The binder covers a largely helical face of Protein rof, from an unclassified Pseudomonas, where acidic side chains lie among aromatic and aliphatic ones, bordered by strands and loops. It is a nanobody of 117 residues, numbered sequentially along its chain rather than by an antibody scheme.

Target sequence: MNDSYQPIACDLYDYLEIACLHHYQLRIELTDGSELEAEAVNTAITANKEEFFVVRGTGGEQRLRMDRLLAITPLDAGASFGRVLLGNARC

Starting nanobody: QVQLQESGGGLVQPGGSLRLSCAASGSIFSISTVGWYRQAPGKQREPVAISFFYGLIMYAEPVKGRFTISRDNAQNKVYLQMNSLKPEDTAVYYCWLRSRSEGLESWGQGTQVTVSS

Computed backbone of the complex, before any changes:
């Protein structure tokens, strides 16, 4: 039984990829209550099947564990979606 | 290593239809985001229709209602049905795949679509 990383819900992953395609500037809310603003860059997965959202802020690129993301909100005018709650719902 | 091969492009009159097909080699198609980009002369390559890994579909605004993307994971194929074609749809259309597990992009060589009387 694996009780470490839990994948995010199916369609929520797709919103991260949409943000990367458009290079959206995002407000990112984390499950610990903190927030940051950063550009969506990429997604990545490790050998341990942990998934990360790669973003670029004023301090450079950083990797955010996907299961630690609470919500993303594109800040760009004309963005194709609004605030998306990413919670730990499983597909 | 994924290789992408497009087909179905050509010359068509305004109002006509074309169906583009893309065949992918390799085993990662079913775990990938796939779709179609296009590049008109003098313009940047832009997304047209994307079938995301978990099933969301995105269309560029100018093609909504006229173009339909579909995918066949069993045959490793993605299709673009293009209806009600307009001269502004003239471009080279590229098949595109992005692997979820590696973040790598793959591009086809492109197929020309020309809409002209």
């Amino acid at each position: 039984m694996n009780d470490s990383y839990q994948p995010i819900a199916c369609d929520l992953y797709d919103y991260l990829e949409i943000a990367c395609l458009h290079h959206y500037q995002l407000r990112i809310e984390l499950t610990d209550g903190s927030e940051l603003e950063a550009e969506a860059v990429n997604t990545a997965i490790t050998a341990n099947k942990e998934e990360f959202f790669v973003v670029r802020g004023t301090g450079g690129e950083q990797r955010l564990r996907m299961d630690r993301l609470l919500a993303i909100t594109p800040l760009d005018a004309g963005a194709s979606f609004g605030r998306v709650l990413l919670g730990n719902a499983r597909c | 290593q994924v290789q992408l091969q497009e087909s179905g492009g050509g010359l068509v009159q305004p109002g006509g239809s074309l169906r583009l097909s893309c065949a992918a080699s390799g085993s990662i198609f079913s775990i990938s985001t796939v779709g179609w980009y296009r590049q008109a002369p003098g313009k940047q390559r832009e997304p047209v229709a994307i079938s995301f890994f978990y099933g969301l579909i995105m269309y560029a605004e100018p093609v909504k209602g006229r173009f339909t993307i579909s995918r066949d994971n069993a045959q490793n194929k993605v299709y673009l049905q293009m209806n009600s074609l307009k001269p502004e749809d003239t471009a080279v259309y590229y098949c595109w795949l992005r692997s979820r597990s590696e973040g790598l992009e793959s591009w086809g060589q492109g197929t020309q679509v020309t809409v002209s009387s």

All structures and outcomes here come from computational prediction and assessment of the interface, not from measurement. Each variant is built on the current lead and compared with it, and every swap is in the binder. The first lead is the starting nanobody, whose position on the target is uncertain.

Met58→Arg, in CDR2, is predicted to be neutral. It replaces a hydrophobic side chain with a long, positive one, but neither design is placed reliably enough to compare contacts. The lead stands.

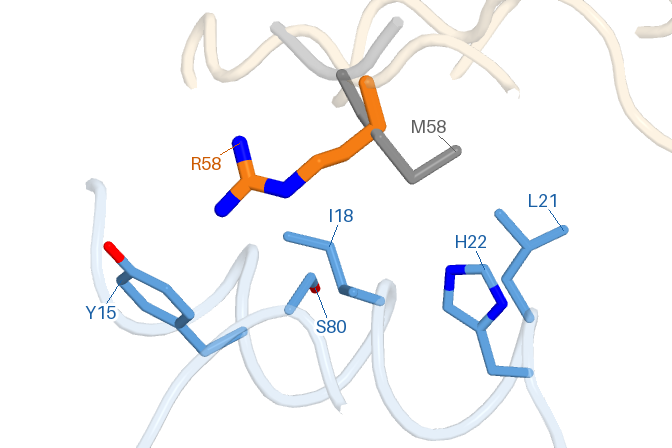
Met58→Arg with target Ile18, Leu21, His22 and Ser80, showing the old side chain in gray, the new one in orange and target residues in blue. Here and below, any dashes link polar atoms that lie close in one sampled model; the text goes by what most predictions agree on, which may be fewer bonds.

Arg98→Ala, in CDR3, ranks lower and is dropped. Alanine removes a charge and the side chain's hydrogen-bond donors, though with both placements uncertain, no particular contact explains the result.

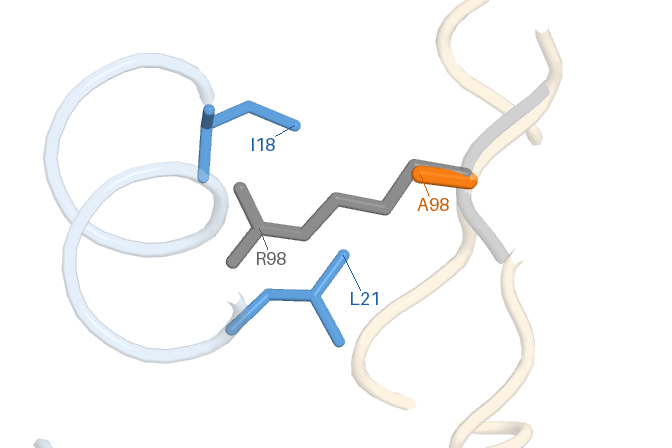
Arg98→Ala with target Ile18 and Leu21, the old binder laid onto the new pose.

Tyr54→Gly with Leu56→His, both in CDR2, is computed to be favorable and becomes the lead. A defined interface now appears. The backbone of Gly54 hydrogen-bonds to target Asp14. His56 rests against target Asp11, Asp14, Tyr15 and Ile18, hydrogen-bonding to Asp14 through backbone and side chain, and also to Tyr15. Glycine may let the loop wrap around the aspartate while histidine supplies a polar ring, but their contributions cannot be separated.

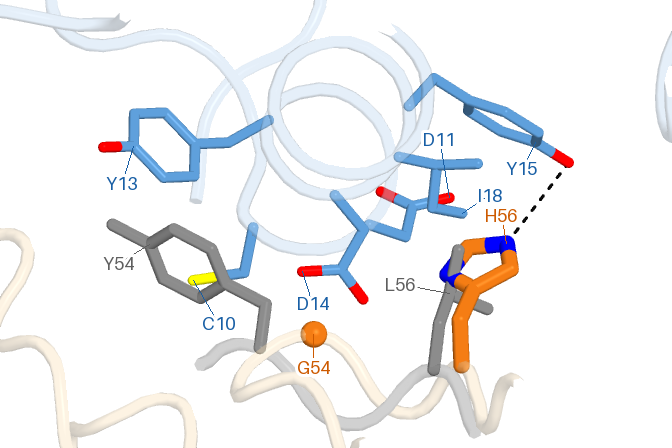
Tyr54→Gly and Leu56→His with target Asp11, Asp14, Tyr15 and Ile18.

Phe52→Tyr with His56→Tyr, again in CDR2, ranks far lower and is discarded. In the lead, Phe52 lies against target Asp14, Glu17, Ile18 and Leu21, next to the patch His56 covers. The variant has no reliable placement. An added hydroxyl at 52 may not fit, or the larger ring at 56 may disrupt the hydrogen bonds to Asp14.

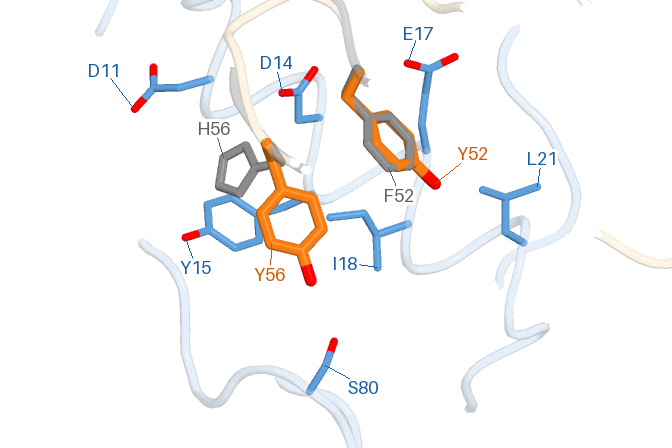
Phe52→Tyr and His56→Tyr with target Asp14, Tyr15, Ile18 and Leu21, the variant laid onto the earlier design's pose.

On its own, Phe52→Met is predicted to be deleterious, so Phe52 stays. The ring's contacts along the target helix give way to an uncertain pose. Methionine is also hydrophobic, which suggests that the flat, rigid shape of phenylalanine matters here.

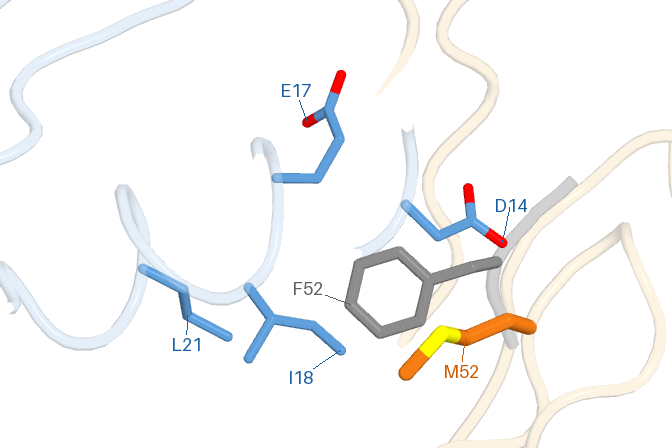
Phe52→Met with target Asp14, Glu17, Ile18 and Leu21.

Thr33→Asn in CDR1, combined with Phe52→Tyr, is computed to be strongly unfavorable and is set aside. Thr33 hydrogen-bonds to target Glu17 in the lead, whereas the variant cannot be placed with confidence. Asparagine may offer its donor at the wrong distance, although Tyr52, present in an earlier large drop, could account for the result.

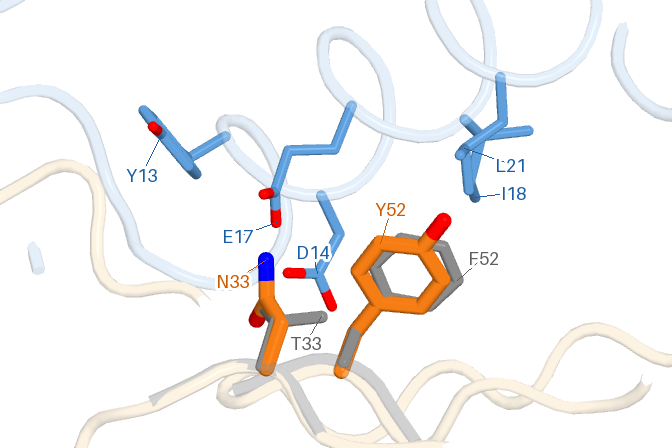
Thr33→Asn and Phe52→Tyr with target Asp14, Glu17 and Ile18, the variant laid onto the earlier design's pose.

Ser101→Val, in CDR3, ranks about level with the lead and is not kept. Serine's backbone hydrogen bond to target Lys49 is replaced by glancing contact with target Ile45 and Lys49, while binder Arg98 gains a hydrogen bond to target Asn42. These changes may roughly cancel.

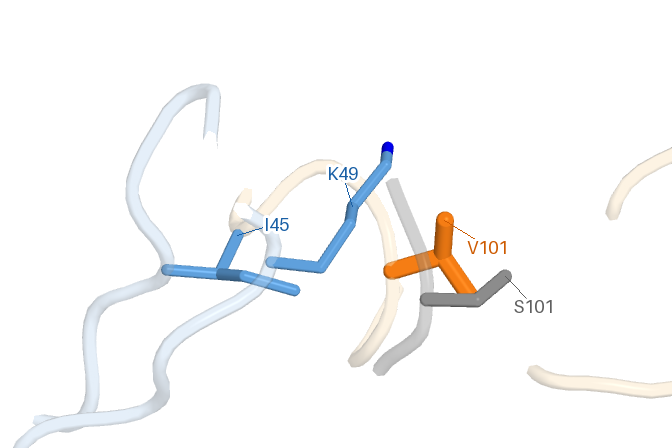
Ser101→Val with target Ile45 and Lys49.

Ser101→Trp ranks higher and becomes the lead. Tryptophan keeps the backbone bond to target Lys49 and reaches target Pro7, whose ring is a good partner for an aromatic face. The bond from binder Arg98 to target Asn42 appears here too. Since valine also produces that bond, the advantage more likely comes from adding the proline contact while retaining the backbone bond.

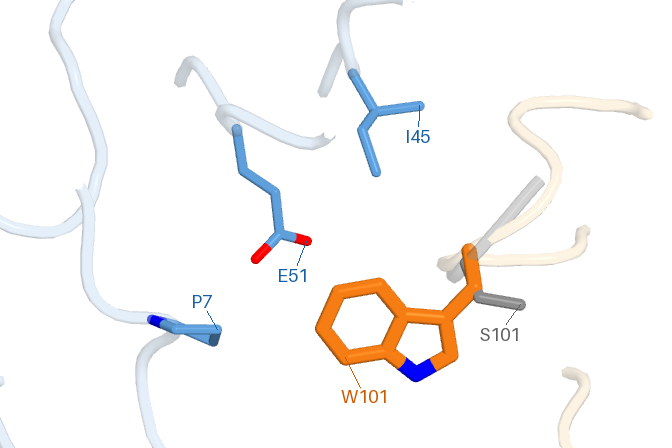
Ser101→Trp with target Pro7, Ile45 and Glu51.

His56→Asn with Trp101→Lys is predicted to be highly deleterious, and the lead is unchanged. The pose becomes unreliable. Asparagine can hydrogen-bond but offers less surface to target Tyr15 and Ile18, and lysine has no ring to lay against target Pro7. Either loss could be responsible.

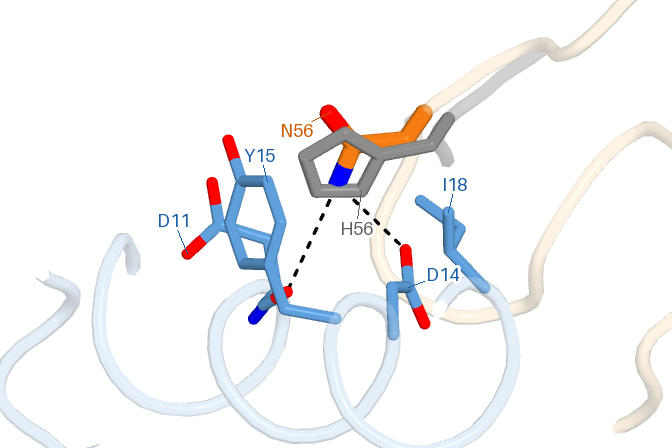
His56→Asn with target Asp11, Asp14, Tyr15 and Ile18.

Gly54→Leu in CDR2 with Gly103→Asp in CDR3 ranks much lower and is dropped. In the lead, Gly54 bonds to target Asp14 through its backbone and Gly103 only grazes target Ile45. The variant's placement is uncertain. Leucine may crowd or strain the turn around Asp14, but the new charge at 103 may also contribute.

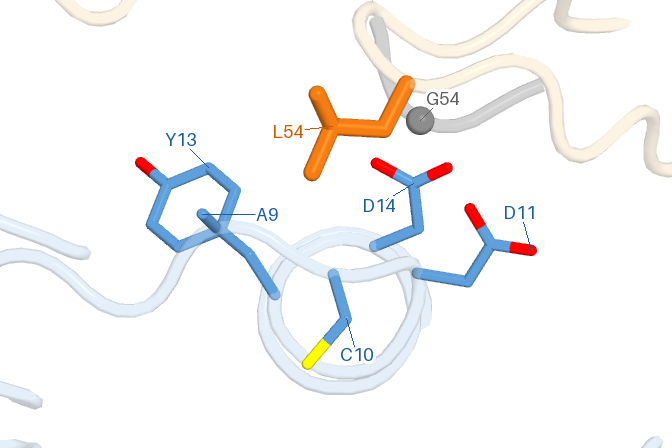
Gly54→Leu with target Cys10, Asp11, Tyr13 and Asp14.

Thr33→Ala with Arg100→Tyr in CDR3 is computed to be very unfavorable and is not adopted. In the lead, Arg100 forms a salt bridge with target Glu51, hydrogen-bonds to the backbone of target Ile8 and lies against target Tyr13 and Glu51. Tyrosine cannot supply that charge, and alanine lacks the hydroxyl that meets target Glu17. One or both losses probably explain why no dependable pose remains.

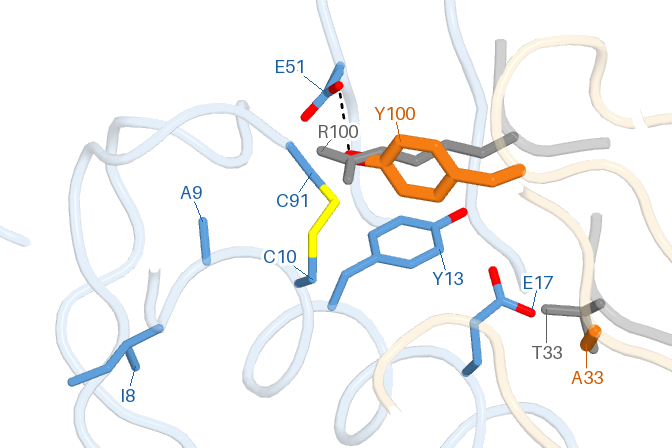
Thr33→Ala and Arg100→Tyr with target Ile8, Tyr13, Glu17 and Glu51.

Gly55→Asp in CDR2 with Gly103→Lys ranks lower, so both glycines stay. Asp55 keeps the backbone bond to target Asp14, and Lys103 makes fuller contact with target Ile45, but binder Thr33 loses its bond to target Glu17. That loss, or a negative charge beside Asp14, may outweigh the added contact.

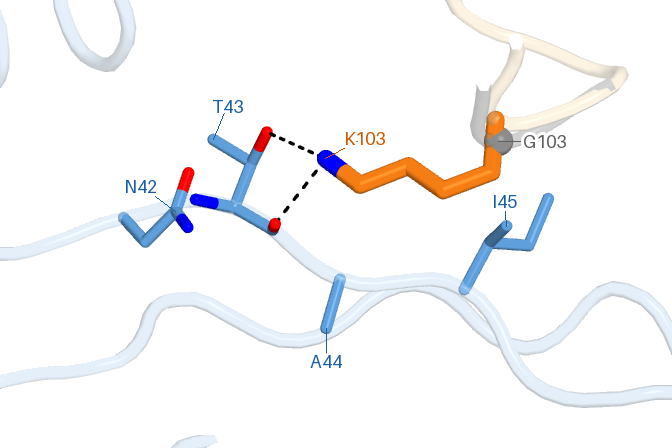
Gly103→Lys with target Asn42, Thr43 and Ile45.

Phe53→Leu with Met58→Arg, both in CDR2, is predicted to be strongly beneficial and becomes the lead. Leu53 touches target Cys10, as phenylalanine does. Met58 rests on target Leu21 and His22, whereas Arg58 runs along Ile18 and Leu21 and hydrogen-bonds to target Ser80, using both its hydrocarbon stem and its polar tip. Binder Pro47, in the framework, and Ile50, in CDR2, also close onto Leu21. Met58→Arg is neutral in the starting design, so it may need an established interface, or Leu53 may supply the gain.

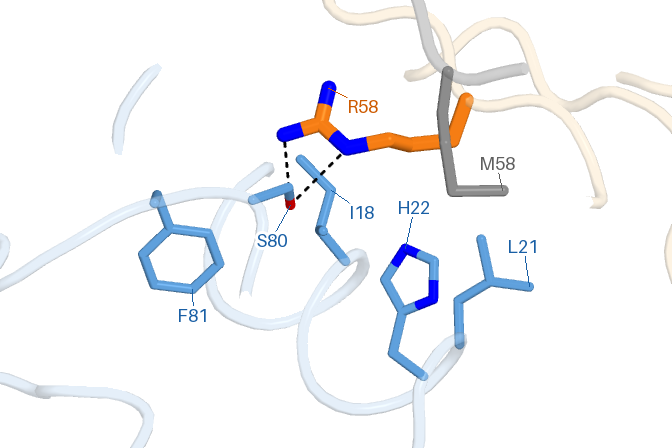
Met58→Arg with target Ile18, Leu21, His22 and Ser80.

Gly55→Asp with Arg98→Tyr ranks far lower and is discarded. The lead's Arg98 hydrogen-bonds to target Asn42 and to both side chain and backbone of target Thr43, while the variant has no settled pose. Asp55 is compatible with a defined pose in its earlier pairing, and Arg98→Ala also ranks lower, so losing the arginine probably contributes.

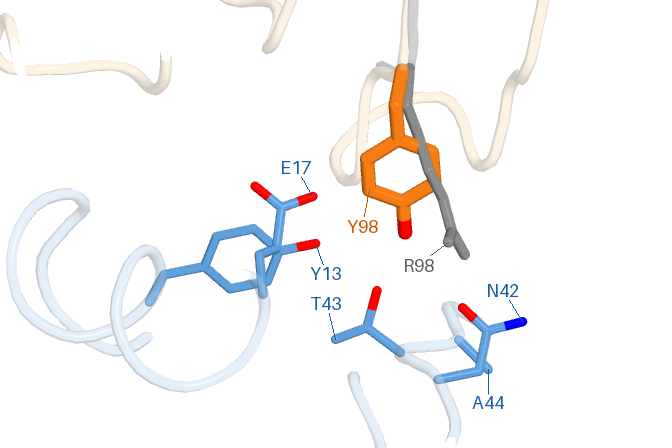
Arg98→Tyr with target Asn42 and Thr43, the variant laid onto the earlier design's pose.

Phe52→Leu with Gly55→Glu is computed to be highly unfavorable, leaving the lead in place. Leu52 still meets target Asp14, Glu17 and Ile18 but no longer reaches Leu21, and binder Pro47 loses Leu21 too. Glu55 only brushes Asp14, and the backbone bonds to that residue from binder positions 55 and 56 disappear. Reduced hydrophobic coverage and repulsion between acids are both plausible causes.

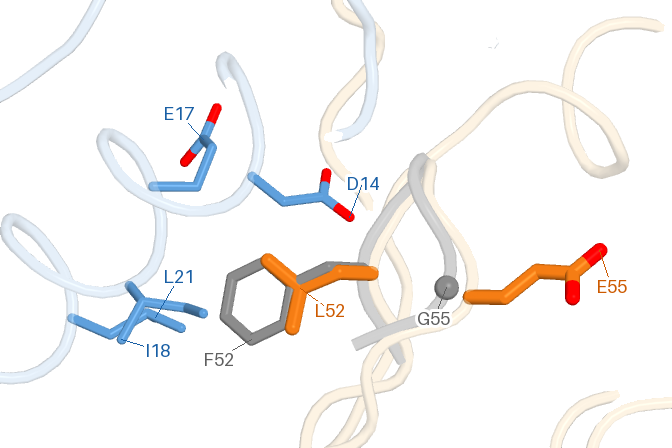
Phe52→Leu and Gly55→Glu with target Asp14, Glu17, Ile18 and Leu21.

Thr33→Ser with Ser99→Asn in CDR3 ranks higher and is carried forward. Serine preserves the hydrogen bond to target Glu17, and neither residue at 99 makes a lasting target contact. Binder Arg100 loses some packing against target Glu51 but keeps the salt bridge. The contacts do not explain the gain.

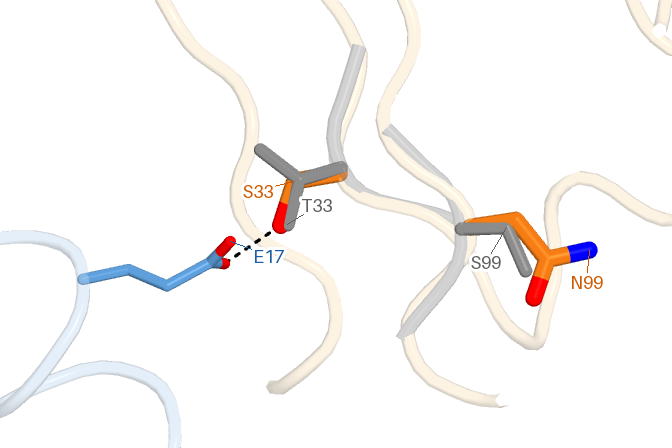
Thr33→Ser and Ser99→Asn with target Glu17.

This last lead is the best design overall, ranking far higher than the start and with a confidently predicted interface. It carries Thr33→Ser, Phe53→Leu, Tyr54→Gly, Leu56→His, Met58→Arg, Ser99→Asn and Ser101→Trp.

Final nanobody: QVQLQESGGGLVQPGGSLRLSCAASGSIFSISSVGWYRQAPGKQREPVAISFLGGHIRYAEPVKGRFTISRDNAQNKVYLQMNSLKPEDTAVYYCWLRNRWEGLESWGQGTQVTVSS

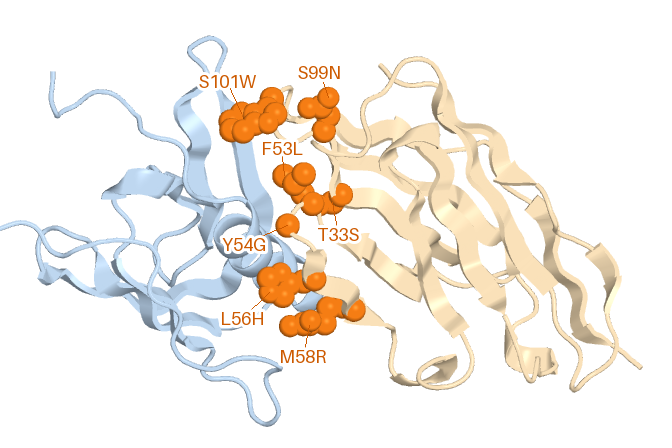
The whole final complex, with the target in pale blue, the binder in pale orange and side chains that differ from the start as orange spheres.

The predictions favor a binder whose CDR2 surrounds target Asp14 with backbone hydrogen bonds from positions 53 to 56, with glycines at 54 and 55 and histidine's polar ring at 56. Along the same helix, target Ile18 and Leu21 suit hydrophobic cover from binder Phe52, supported by Pro47, Ile50 and the stem of Arg58, whose tip reaches target Ser80. Binder Leu53 covers target Cys10, and a small hydroxyl side chain at 33 meets target Glu17. In CDR3, the favored residues are arginine at 98 for target Thr43, arginine at 100 for target Glu51 and the Ile8 backbone, and tryptophan at 101 for target Pro7.

The predictions argue against replacing binder Phe52 or Arg98. With less certainty, because these swaps come only in pairs, they also disfavor bulk at 54, acids at 55, and giving up His56, Arg100 or the hydroxyl at 33.